The target is a methyltransferase small domain-containing protein from Marinimicrobia bacterium.

Target sequence: MGSLHGLSVLDIFAGSGILGFEAASRGAAKLTFVDNNRKVIELIKANCYKLGNEVQSNVFCSKWDMFLKQKYQYDIIFADPPYGKIDIAQLTEKCFSSLLNNGRFILESSKRDDIPTGGIIKHYGDTIVTIWTKSV

Starting minibinder sequence: REKELQKLADQALEDIIGQKPIGPPKYEKKRERGRDLYHFLYPVKHPDFDKVLYVLNSNGEVVEQYDLND

All structures and binding effects described here are computed rather than measured.

The first mutant carries K26E, a charge reversal in strand 1 of the binder, where K26 has no lasting contact with the target. It is predicted to preserve affinity, so the starting design remains the reference, the best design so far and the one on which each new mutant is built. E26 also stays clear of the target, which probably explains why its charge matters so little.

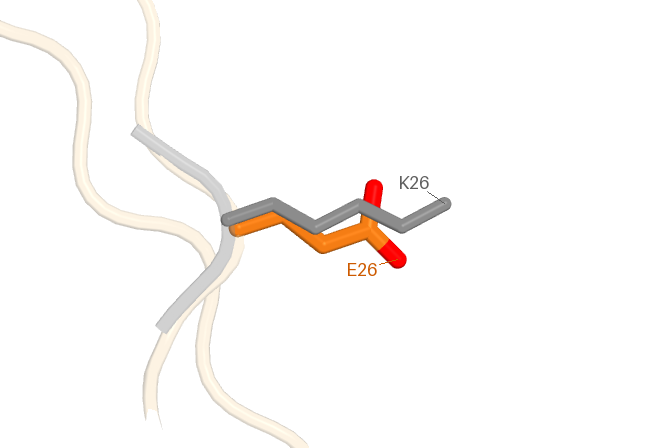
K26E, with the old side chain gray and the new one orange; target residues are blue in close-ups, but none is near enough to appear here. The close-ups each come from a single predicted structure, whose polar contacts are dashed; a bond that most other predictions lack is treated as absent in the text.

V63L alters strand 4, where binder V63 rests against target N58 and forms a backbone hydrogen bond with target V59. Relative to the reference, predicted binding deteriorates sharply, and valine stays. The mutant cannot be placed reliably on the target. Valine branches at its beta carbon, which favors an extended backbone, so leucine, branching farther out, may support the pairing of binder and target strands less well.

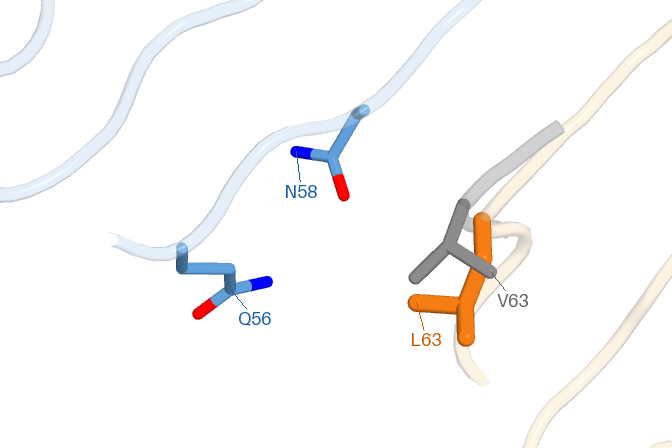
Binder mutation V63L beside target Q56 and N58.

Farther along strand 4, Y66I replaces a tyrosine that lies against target I41 and C61. This mutant likely loses to the reference on computed binding and is dropped. No dependable bound arrangement emerges, so its contacts are unknown. Isoleucine may lack the reach and flat surface that let the ring bridge a target helix and strand.

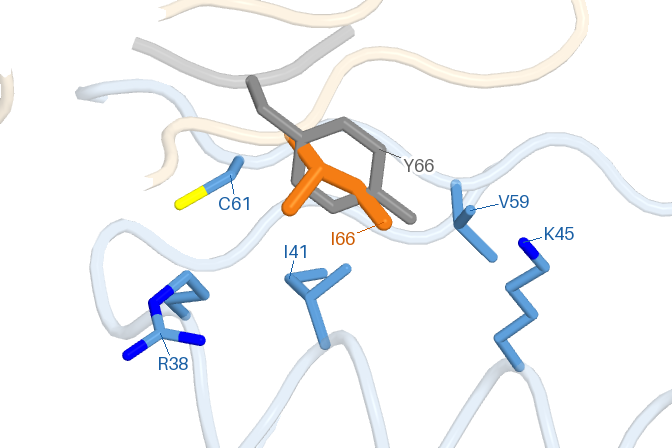
Binder mutation Y66I among target R38, I41, K45, V59 and C61.

R33H changes a binder loop residue that leans on target Y49. The mutation is predicted to be affinity-preserving and is not adopted. H33 meets the same tyrosine, suggesting that this contact does not need the length or full charge of arginine.

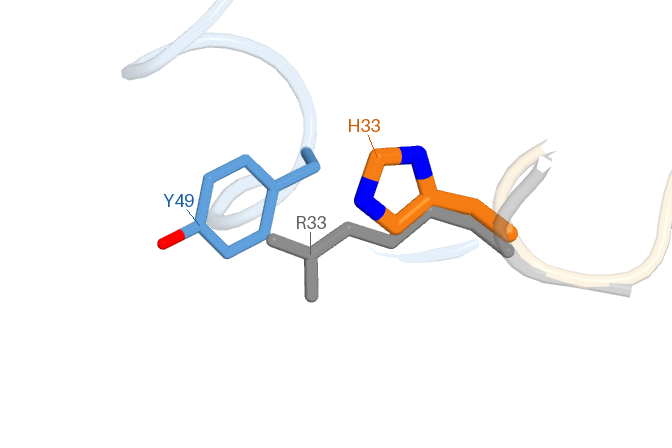
Binder mutation R33H next to target Y49.

L68I reshapes the strand 4 leucine that sits against target R38. Modelled binding remains about level with the reference, which keeps its leucine. I68 only grazes R38, so snug packing here seems to contribute little.

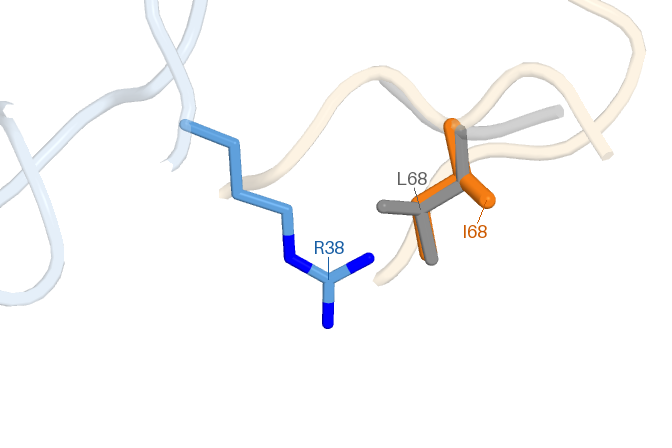
Binder mutation L68I with target R38.

V63I returns to the binder valine that touches target N58 and pairs with the backbone of target V59. Against the reference, it likely ties on predicted binding, and valine is retained. I63 keeps both interactions. Isoleucine is the same size as leucine but shares the beta branch of valine, so the comparison points to shape and strand preference as what this position needs.

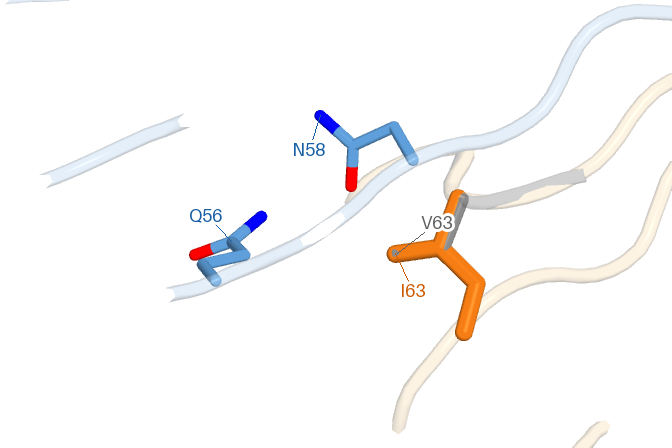
Binder mutation V63I beside target Q56 and N58.

R33F puts a phenyl ring in place of the loop arginine that contacts target Y49. The mutant is computed to have much the same affinity, leaving the reference as it is. F33 also lies against Y49, but bringing two aromatic rings together apparently offers no advantage over arginine or histidine.

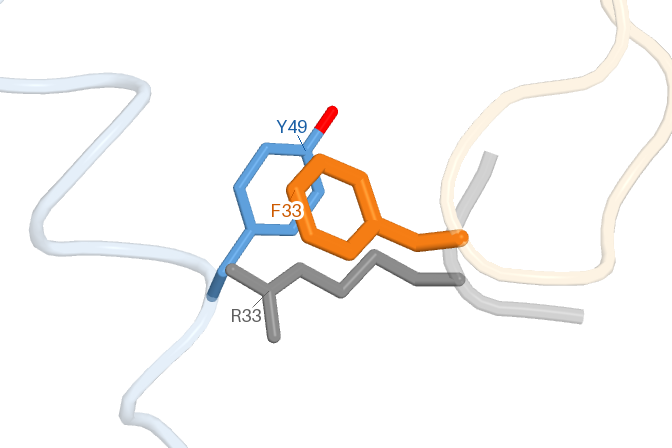
Binder mutation R33F next to target Y49.

In helix 1, I16Y replaces an isoleucine that touches M66 and Q70 on a target helix. Relative to the reference, predicted binding improves greatly, and this mutant becomes the new reference. Y16 contacts the same residues, and binder H46 now settles against target M66 too. The larger ring plausibly fills this part of the interface better, helping the binder close around the flexible, nonpolar methionine side chain.

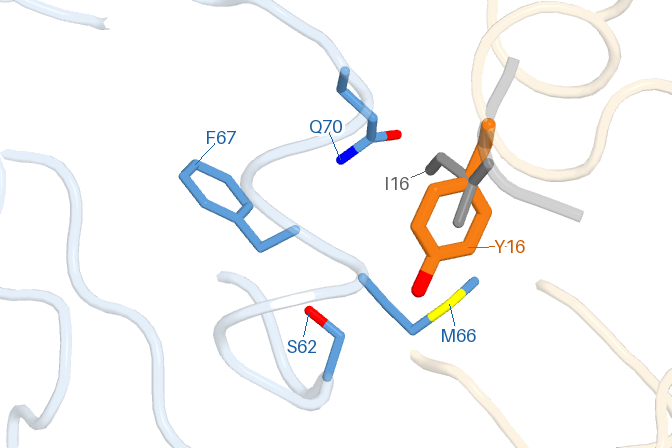
Binder mutation I16Y among target S62, M66, F67 and Q70.

A12H, about a turn away on the same binder helix, enlarges an alanine that just brushes target Q70. It likely wins on computed binding, so the reference now carries both I16Y and A12H. H12 makes only glancing contact with target Y72, while the hydrogen bond from binder E61 to target Q56 disappears. These contacts do not explain the gain.

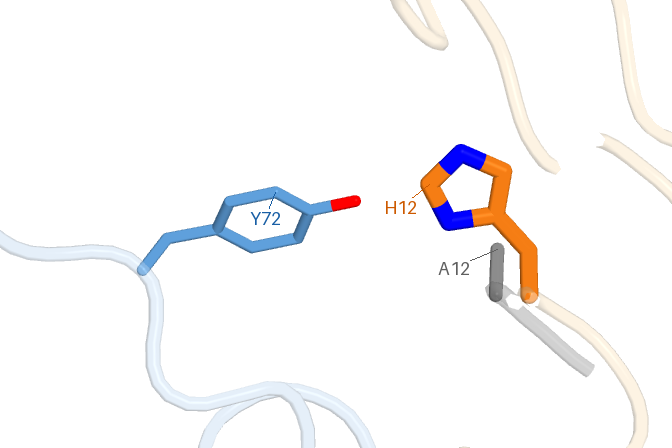
Binder mutation A12H near target Y72.

D50N removes a negative charge from strand 3, at a binder position with no consistent target partner. It is predicted to preserve affinity and is not carried forward. N50 finds no partner either, so the interface probably has little use for this side chain in either form.

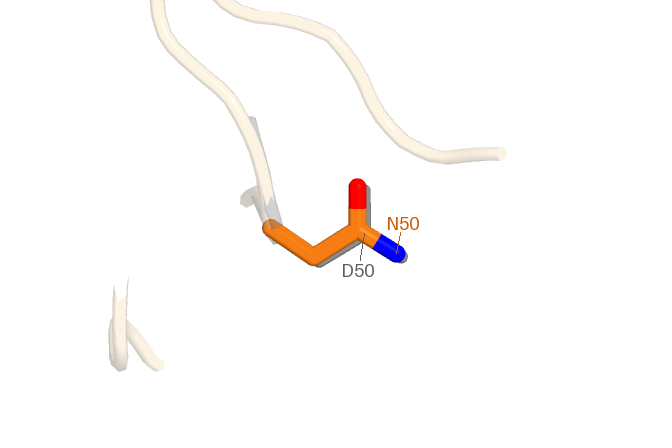
Binder mutation D50N, with no target residue close enough to show.

K26E is now made on the reference containing H12 and Y16, where the strand 1 lysine still does not engage the target. Predicted binding is again essentially unchanged, and lysine stays. E26 forms no stable contact, suggesting that the helix mutations have given this site no new role.

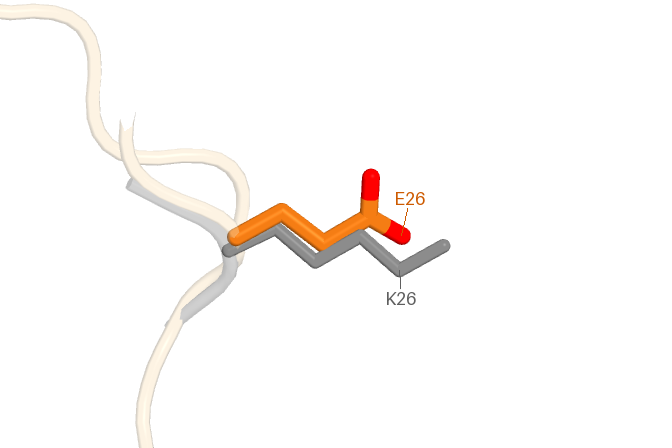
Binder mutation K26E, with no target residue within drawing distance.

I22L exchanges one hydrophobic isomer for another at a binder loop position that lacks a persistent target contact. The computed result is a likely tie, and the reference stands. L22 is equally uninvolved. The branching difference that seems important in strand 4 apparently counts for little in a loop outside the interface.

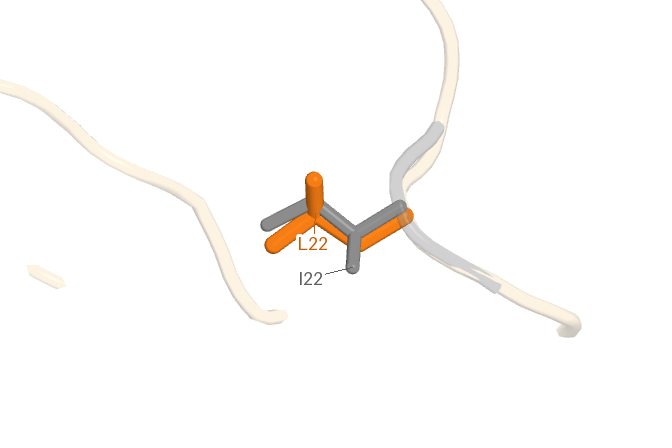
Binder mutation I22L, with no target residue near enough to draw.

E64A shortens a strand 4 glutamate that lies against target K45 and V59 and forms a salt bridge with that lysine. The mutation is predicted to be strongly affinity-lowering and is discarded. A64 scarcely reaches V59, and a new hydrogen bond from binder Y66 to target E42 does not compensate. Charge pairing and packing probably both matter, though alanine removes them together and cannot separate their effects.

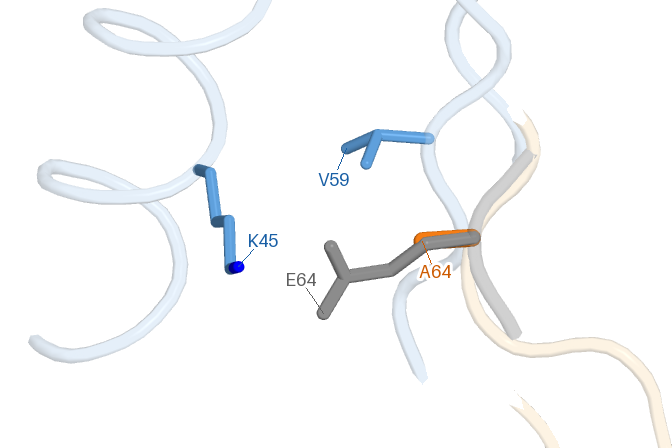
Binder mutation E64A with target K45 and V59.

G18D adds an acidic side chain at a binder loop glycine that makes no regular contact with the target. Modelled binding holds about steady, and glycine is kept. D18 gains no lasting partner, and the loop seems to tolerate both the charge and the reduced backbone freedom.

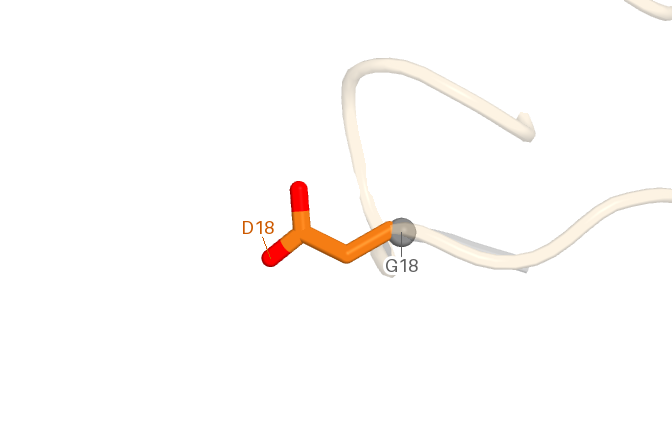
Binder mutation G18D, with no target residue close enough to appear.

R33G removes the side chain of the loop arginine, which in the current reference rests on target Y49 and hydrogen bonds to its backbone. The mutant likely ties on predicted binding and is not adopted. G33 only skims target Y49 and N53, and binder E32 loses its hydrogen bond to Y49. With histidine, phenylalanine and glycine all tolerated, position 33 appears to add little despite its visible contacts.

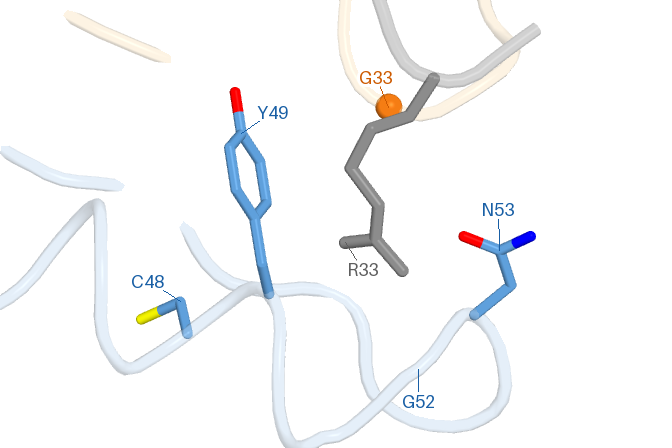
Binder mutation R33G near target C48, Y49, G52 and N53.

Y16H substitutes a smaller, more polar ring for the helix 1 tyrosine lying against target M66 and Q70. It is computed to lower affinity greatly, so tyrosine stays. H16 still touches both residues and adds a hydrogen bond to the M66 backbone, while binder H12 gains one to target Y72. However, binder H46 and F49 both lose contact with target M66, and binder Q65 loses a hydrogen bond to target Q70. Taken with the isoleucine result, this suggests that a large ring supports the surrounding packing in a way that extra hydrogen bonds cannot replace.

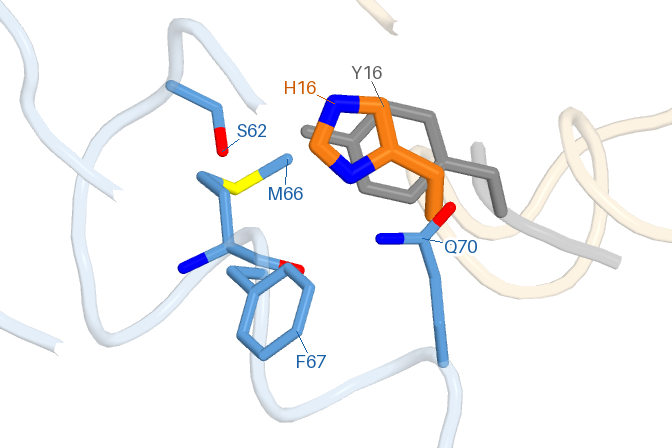
Binder mutation Y16H among target S62, M66, F67 and Q70.

D67E lengthens a strand 4 aspartate that pairs with the backbone of target C61 and both touches and hydrogen bonds to target S62. Relative to the reference, predicted binding deteriorates severely, and aspartate is retained. E67 keeps the backbone pairing and still touches S62, but loses the hydrogen bond to it. Elsewhere, binder H12 packs and hydrogen bonds with target Y72 and binder Y16 reaches S62, while binder H46 and F49 come away from target M66. Since the charge is the same, the extra methylene probably misplaces the carboxylate and disturbs the neighboring fit.

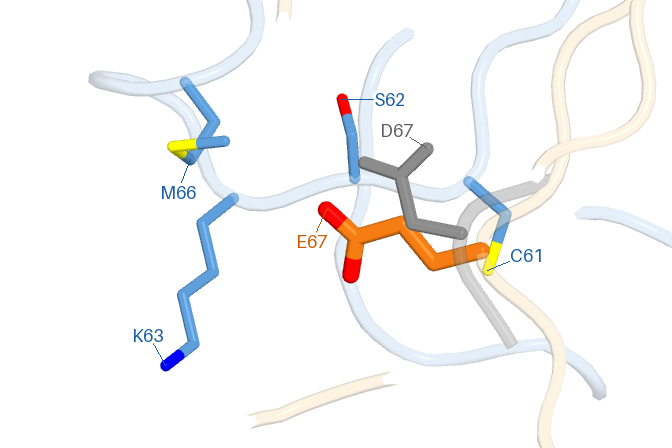
Binder mutation D67E with target C61, S62, K63 and M66.

The best design overall combines I16Y and A12H. It is predicted to bind far better than the starting design, and its interface is modelled with confidence.

Final sequence: REKELQKLADQHLEDYIGQKPIGPPKYEKKRERGRDLYHFLYPVKHPDFDKVLYVLNSNGEVVEQYDLND

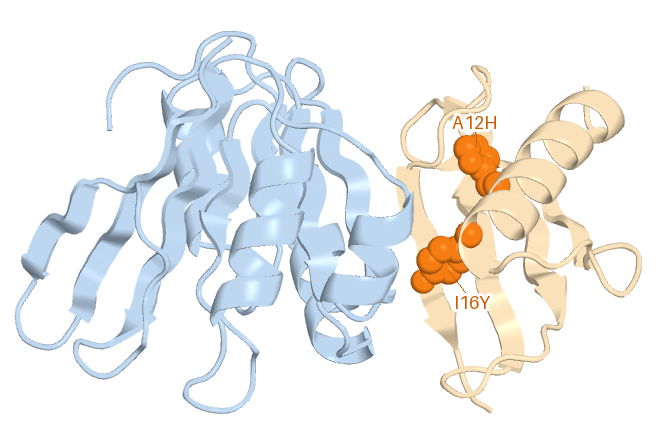
The whole final complex, with the target pale blue, the binder pale orange and the mutated side chains H12 and Y16 as orange spheres.

The predictions favor a binder whose strand 4 pairs with the target strand, using the backbones of binder residues 63, 65 and 67 to hydrogen bond with target V59 and C61. Along that binder strand, they favor beta-branched valine or isoleucine at 63, glutamate at 64 to meet target K45, tyrosine at 66 to cover target I41 and C61, and the short aspartate at 67 to hydrogen bond with target S62. Avoid V63L, E64A, Y66I and D67E, even where the exchange looks conservative.

The largest predicted gain comes from tyrosine at binder position 16, which joins binder H46 and F49 around target M66. Isoleucine and histidine both serve much less well there. Histidine is favored over alanine at binder position 12, for reasons the contacts leave unclear. Binder positions 33 and 68 touch the target but tolerate the mutations tried, and those tried outside the interface at 18, 22, 26 and 50 bring no predicted benefit. Above all, the predictions favor keeping the strand pairing intact and the aromatic side chains close around target M66.